# Shaping a minibinder against a YgiT-type zinc finger protein

Our target is a YgiT-type zinc finger protein from Cohnella, or possibly one domain of it. The site has two parts: a group of strands with neighbouring helical turns, and a helical surface near the end of the chain.

Here is the target: MFKRCICGEAMALGLRQVLYSKTVGISGVPVYACGQCSRSEVYPGVKSDLSRLLSELGPKPLPREIRFDELHEWARMLSQASSASLPLSGARIVQLTEERTNELLDLLLIASSLDDTAWKRELEGRLSQLNGQYIT

And here is our starting binder, 65 residues long: QSPLSALLARYEAQGLPGLASPEFRRAFMELMREMRRRQDDDEEVDARLASQPVTFADDDGPPSF

Every structure and every effect on binding is computed by a predictive model, not measured. Each step makes replacements in the binder, and we compare the result with the running best.

## Aspartate 42 to alanine, glutamine 52 to methionine, phenylalanine 65 to aspartate

If the binder is given these replacements, it is predicted to bind worse. Beforehand, its Asp42 grazes target Ser48, Gln52 rests on target Leu54, and Phe65 on target Val42. The variant cannot be placed reliably, so we have no new contacts to read. We keep the starting design.

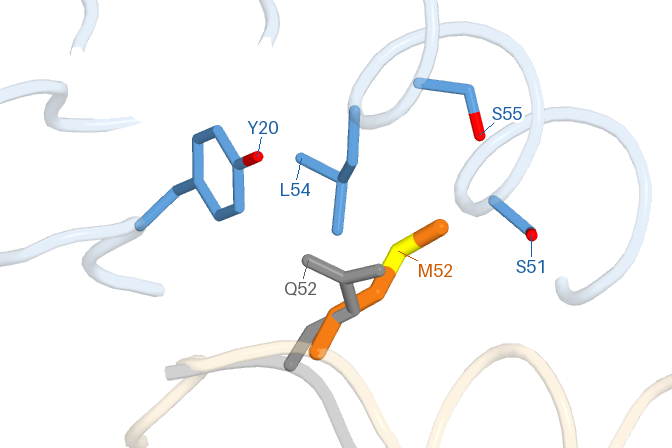
Glutamine 52 to methionine near target Tyr20, Ser51, Leu54 and Ser55, with the old side chain gray, the new one orange and the target's residues blue. The close-ups each come from a single predicted structure, whose polar contacts are dashed; a bond that most other predictions lack is treated as absent in the text.

## Alanine 57 to asparagine

With alanine 57 to asparagine, the binder is expected to bind less avidly. This loop residue keeps its backbone hydrogen bond to target Gln17 and adds a side-chain bond, while binder Arg36 loses target Gln133. Perhaps the new bond merely replaces bonds to water. Alanine stays.

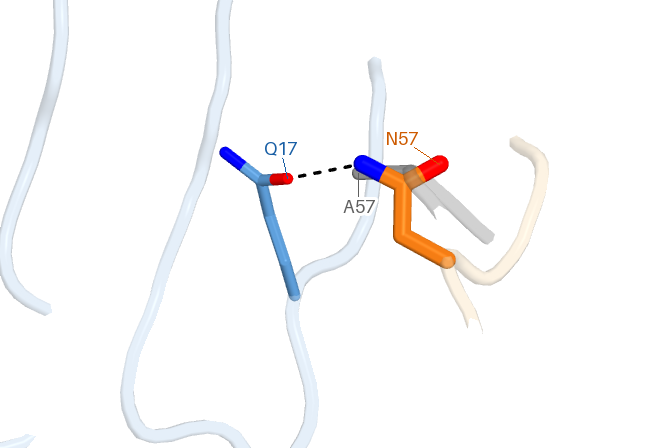
Alanine 57 to asparagine beside target Gln17.

## Leucine 31 to histidine, methionine 35 to glutamate, leucine 49 to arginine

What happens to predicted binding here is that it drops sharply, with no dependable pose. The binder's Leu31 and Met35 lie by target Asn131, and its Leu49, in the third helix, lies against target Lys47, Leu50 and Ser51. Trading hydrophobic side chains for polar ones may spoil that packing, though we cannot single one out. We discard the set.

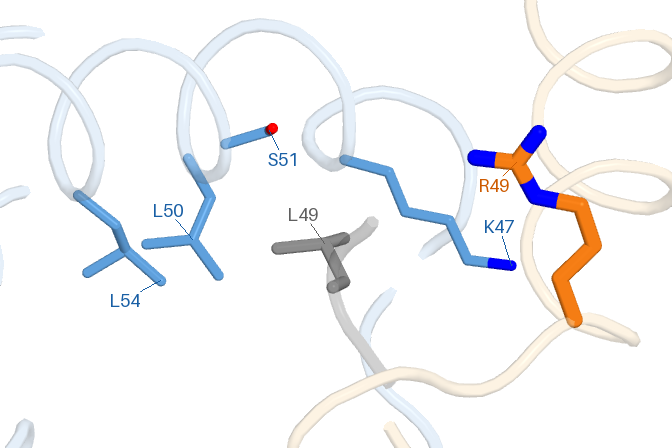
Leucine 49 to arginine, laid onto the earlier pose, with target Lys47, Leu50, Ser51 and Leu54.

## Glutamate 12 to threonine, leucine 19 to isoleucine, alanine 57 to phenylalanine

What this trio produces is much weaker predicted binding. Binder Glu12 had a salt bridge to target Lys120, Leu19 brushed target Leu109 and Ser112, and Ala57 held target Gln17. Threonine cannot form that bridge, but without a trustworthy pose the cause remains open. None is kept.

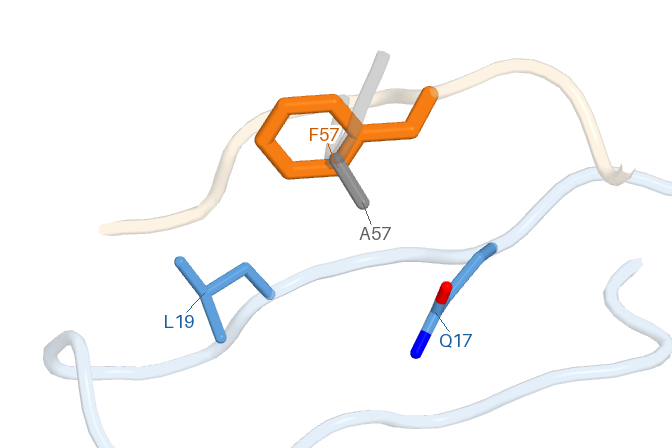
Alanine 57 to phenylalanine near target Gln17 and Leu19.

## Phenylalanine 65 to tyrosine

If the binder is given phenylalanine 65 to tyrosine, it is predicted to bind worse. Its last residue sits against target Val42, whereas tyrosine finds no lasting contact, and binder Leu49 touches that valine instead. The added hydroxyl seems to suit this hydrophobic spot poorly. Phenylalanine stays.

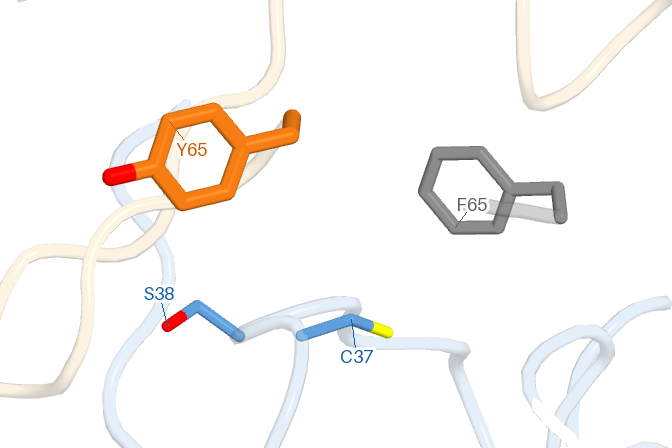
Phenylalanine 65 to tyrosine, the old binder laid onto the new pose, with target Cys37 and Ser38.

## Glutamine 52 to leucine

With glutamine 52 to leucine, the binder is expected to bind more avidly. Both side chains reach from the loop after the third helix to target Leu54, but leucine plausibly makes the better hydrophobic partner. Farther off, the binder's second helix picks up target Ile135, and its Met32 leaves target Asn131. This becomes the running best.

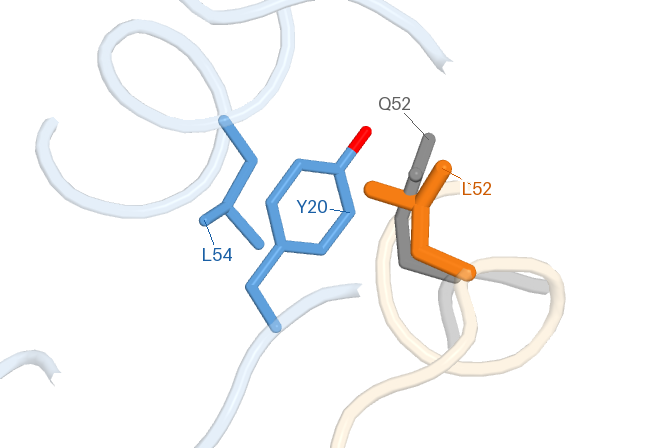
Glutamine 52 to leucine beside target Tyr20 and Leu54.

## Leucine 19 to alanine, arginine 25 to lysine, methionine 29 to arginine

What happens to predicted binding with these replacements is that it goes down. Binder Ala19 hardly reaches target Leu109, where leucine packed. Lys25 keeps the salt bridge to target Asp106 but loses Leu105, and Arg29 trades packing on target Thr101 and Ile135 for a hydrogen bond to Asn102. The lost packing may add up, and we leave all three behind.

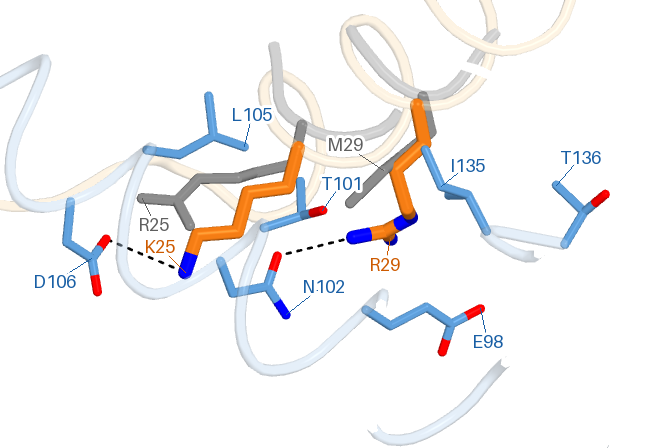
Arginine 25 to lysine and methionine 29 to arginine, with target Glu98, Thr101, Asn102, Leu105, Asp106, Ile135 and Thr136.

## Glutamate 12 to lysine

What glutamate 12 to lysine produces is essentially unaltered predicted binding. From the binder's first helix, glutamate bonds to target Ser112 and Lys120, while lysine pairs with target Glu124 instead. With both charges nearby on the target, one salt bridge apparently substitutes for the other. We stay with glutamate.

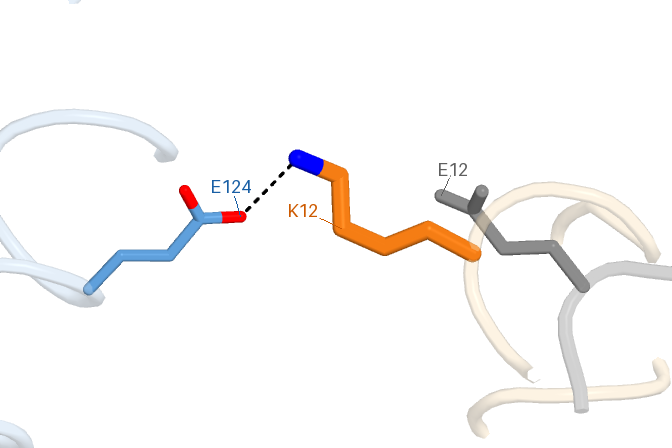
Glutamate 12 to lysine, the old binder laid onto the new pose, with target Glu124.

## Leucine 19 to glutamine

If the binder is given leucine 19 to glutamine, it is predicted to bind worse. In the loop after the first helix, leucine leans on target Leu109, which glutamine only skims. Neighbouring contacts rearrange, and binder Glu12 loses its salt bridge. A polar amide seems a poor partner for this hydrophobic surface, so leucine stays.

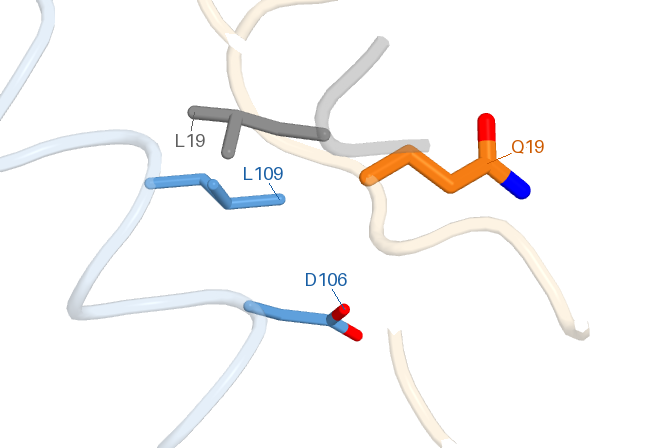
Leucine 19 to glutamine, the old binder laid onto the new pose, with target Asp106 and Leu109.

## Leucine 4 to proline, methionine 29 to isoleucine, proline 53 to arginine

With these replacements, the binder is expected to bind less avidly. Its pose shifts: Pro4 nearly loses target Glu124, and Ile29 exchanges target Ile135 for Leu105. Arg53 gives up proline's hold on target Tyr20 and Ser21 for a backbone bond to target Leu19. Putting proline into a helix and removing it from a loop could each disturb the fit. The running best stands.

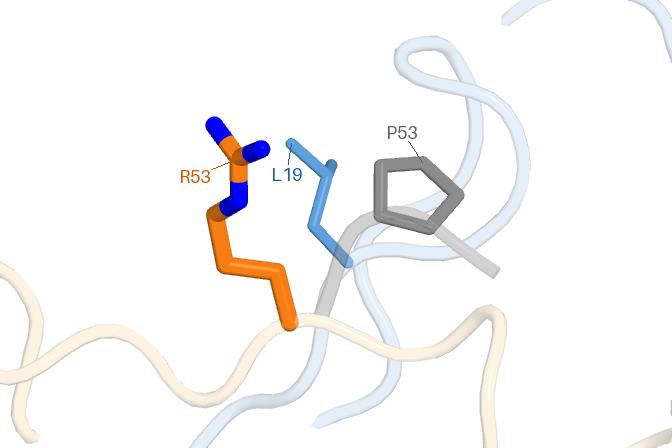
Proline 53 to arginine, the old binder laid onto the new pose, with target Leu19.

## Serine 5 to tyrosine, glutamate 12 to glutamine, serine 64 to tyrosine

What happens to predicted binding is that it falls. Binder Tyr5, like serine, only grazes target Glu124, while Tyr64 spreads across target Arg39, Ser40 and Glu41. But Gln12 swaps the salt bridge for a hydrogen bond to target Glu124, and the second helix releases target Ile135. Those losses may outweigh the added packing. We keep none of these.

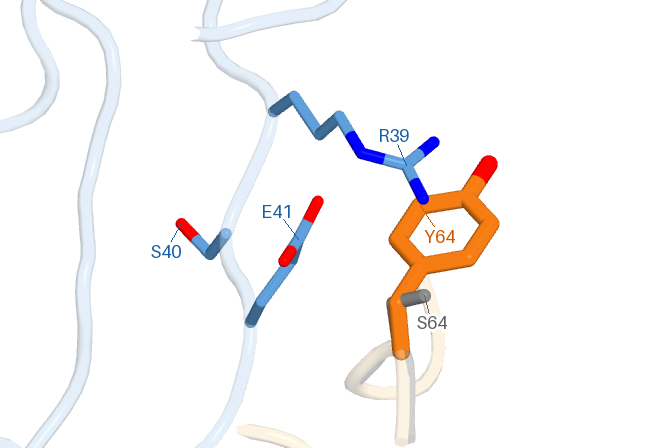
Serine 64 to tyrosine beside target Arg39, Ser40 and Glu41.

## Phenylalanine 65 to leucine

What phenylalanine 65 to leucine produces is weaker predicted binding. Like tyrosine, leucine fails to stay on target Val42. Being hydrophobic is apparently insufficient, and the position may need a flat ring with no polar tip. Phenylalanine remains.

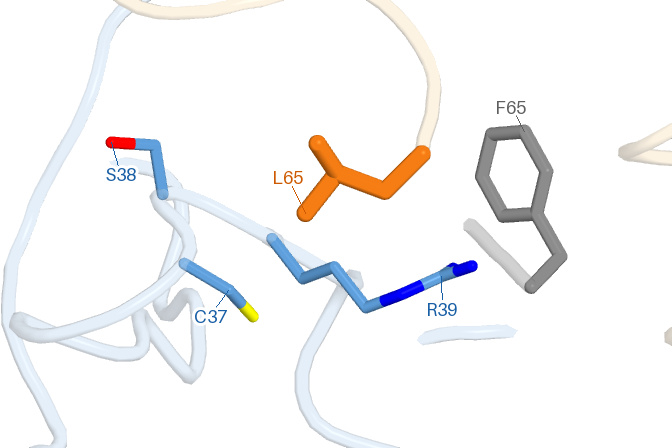
Phenylalanine 65 to leucine, the old binder laid onto the new pose, with target Cys37, Ser38 and Arg39.

## Leucine 8 to valine

If the binder is given leucine 8 to valine, it is predicted to bind better. Leucine presses on target Leu108 and Glu124, which valine touches only lightly, and binder Leu19 now reaches Leu108. The smaller side chain may let the first helix and its loop settle differently, though other contacts vanish and the explanation is incomplete. This is our new running best.

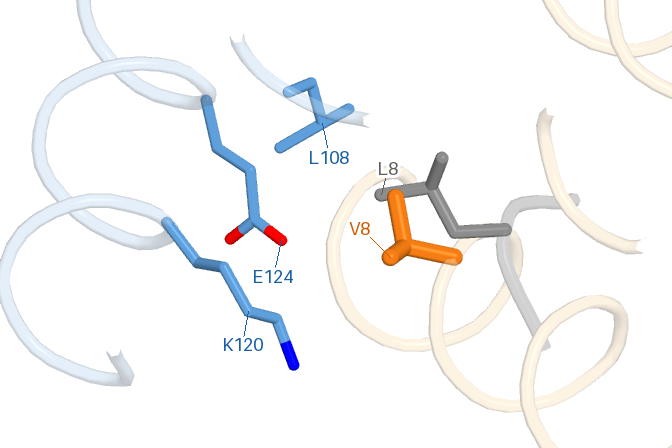
Leucine 8 to valine near target Leu108, Lys120 and Glu124.

## Serine 5 to tyrosine, glutamate 12 to arginine, alanine 57 to leucine

With these replacements, the binder is expected to bind far less avidly. Leu57 keeps target Gln17 and adds target Leu19, but the pose moves. Binder Tyr5 lands on target Leu109 and Ser112, and Arg12 pairs with target Asp106. Binder Leu19 comes off target Leu108 and Leu109, which may be the real cost. We drop the set.

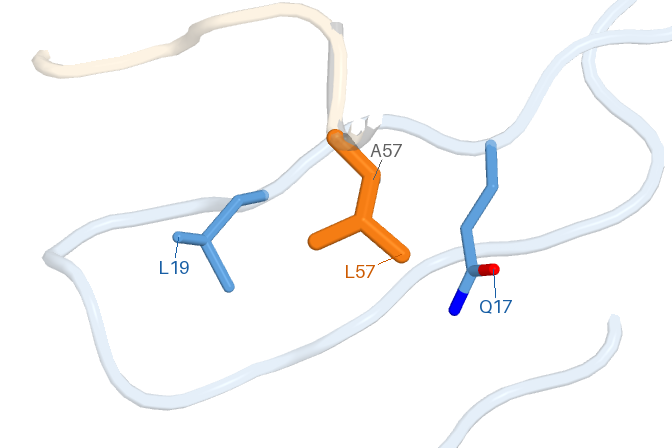
Alanine 57 to leucine beside target Gln17 and Leu19.

## Tyrosine 11 to phenylalanine, methionine 29 to lysine, proline 63 to valine

What happens to predicted binding with this group is that it goes up. Binder position 11 has no stable target contact either way, and Val63, like proline, only brushes the target. Met29 had by now almost left the surface, whereas Lys29 lies against target Ile135, presumably using its hydrocarbon stem. Binder Met32 and Arg33 also regain Ile135. We cannot divide the credit, and all three enter the running best.

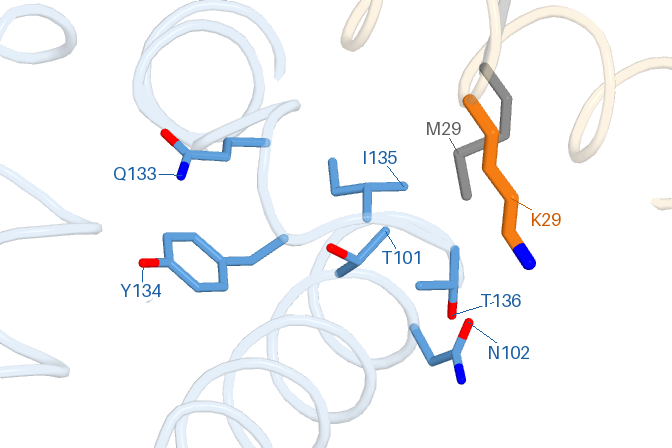
Methionine 29 to lysine, with target Thr101, Asn102, Gln133, Tyr134, Ile135 and Thr136.

## Methionine 32 to leucine

What methionine 32 to leucine produces is much the same predicted binding. This second-helix position keeps target Ile135 and loses Ser128, while binder Lys29 gains target Thr101 and Asn102. Either hydrophobic side chain seems adequate, and we retain methionine.

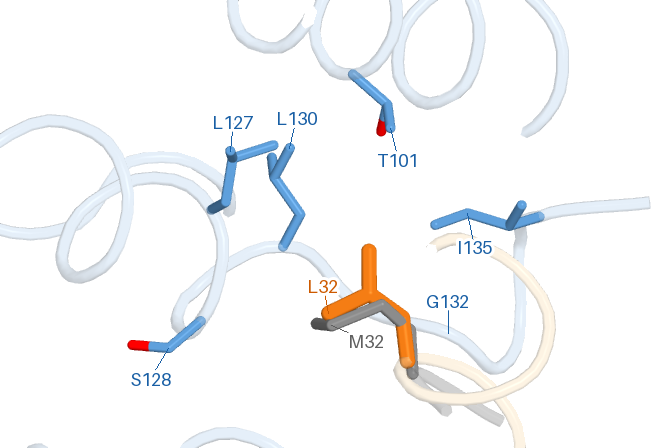
Methionine 32 to leucine, with target Thr101, Leu127, Ser128, Leu130, Gly132 and Ile135.

## Leucine 19 to tyrosine

If the binder is given leucine 19 to tyrosine, it is predicted to bind far worse. The ring still covers target Leu108 and Leu109 and adds Ser112, but binder Ala20 loses Leu109 and Met32 loses target Ile135. Its bulk may pry the neighbours away. Leucine stays.

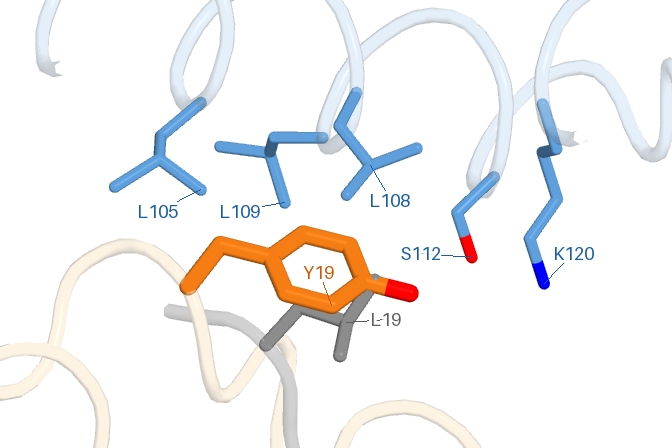
Leucine 19 to tyrosine among target Leu105, Leu108, Leu109, Ser112 and Lys120.

## Leucine 19 to methionine

With leucine 19 to methionine, the binder is expected to bind less avidly. Both contact target Leu108 and Leu109, so the local contacts do not explain it. Leucine's compact, branched shape may fit better than a flexible chain, and we keep it.

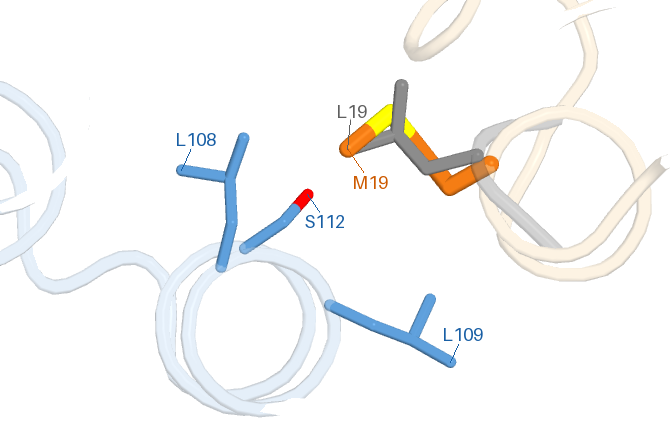
Leucine 19 to methionine beside target Leu108, Leu109 and Ser112.

## Glutamate 12 to glutamine

What happens to predicted binding with glutamate 12 to glutamine is that it goes down. Glutamine hydrogen-bonds to target Ser112 and Lys120, but the salt bridge is gone. Since lysine was tolerated earlier, a paired charge seems to matter more than its sign. Glutamate stays.

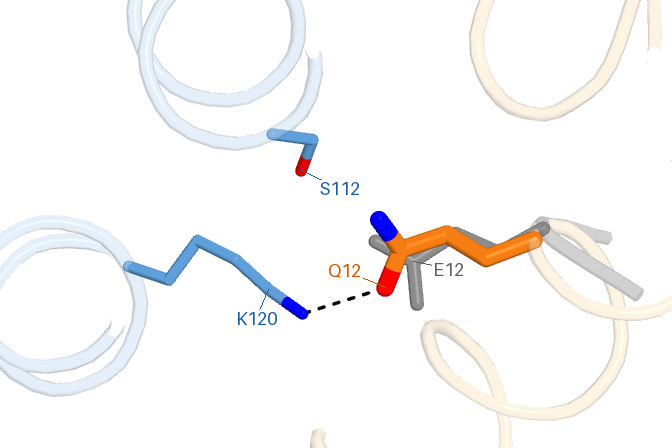
Glutamate 12 to glutamine beside target Ser112 and Lys120.

## What the target asks of a binder

Our best design overall carries Val8, Phe11, Lys29, Leu52 and Val63. It has a confidently modelled interface and is predicted to bind far better than the start.

Here is its sequence: QSPLSALVARFEAQGLPGLASPEFRRAFKELMREMRRRQDDDEEVDARLASLPVTFADDDGPVSF

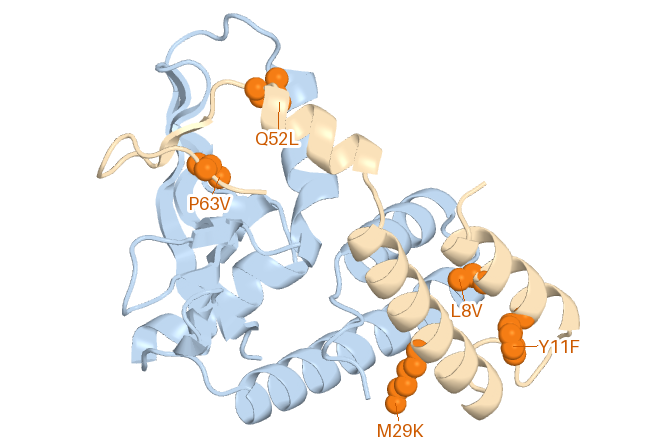
The final complex, with the target pale blue, the binder pale orange and the side chains that differ from the start as orange spheres.

On the helical surface, the predictions favor leucine at binder position 19, against target Leu108 and Leu109, with the smaller valine at 8. They favor a charge at 12 that can pair with target Lys120 or Glu124. In the binder's second helix, Phe24 and Phe28 cover target Leu105, Arg25 pairs with target Asp106, and Lys29 and Met32 meet target Ile135, with leucine serving about as well at 32.

On the other part of the site, the modelled binder runs backbone hydrogen bonds from Pro53, Thr55 and Ala57 along the target's Gln17 to Ser21. Its Phe56 sits on target Val18 and Val31, Asp58 and Asp59 pair with target Arg16, and Leu49 rests on target Leu50, although several of these positions go untested. The predictions favor leucine at binder position 52 for target Leu54, phenylalanine at 65 for target Val42, and a small alanine at 57.

They argue against polar, bulky or flexible substitutes at binder position 19, a neutral amide at 12, and tyrosine or leucine at 65. And they warn us against prizing an extra contact for its own sake, since a side chain can touch more of this target while predicted binding falls.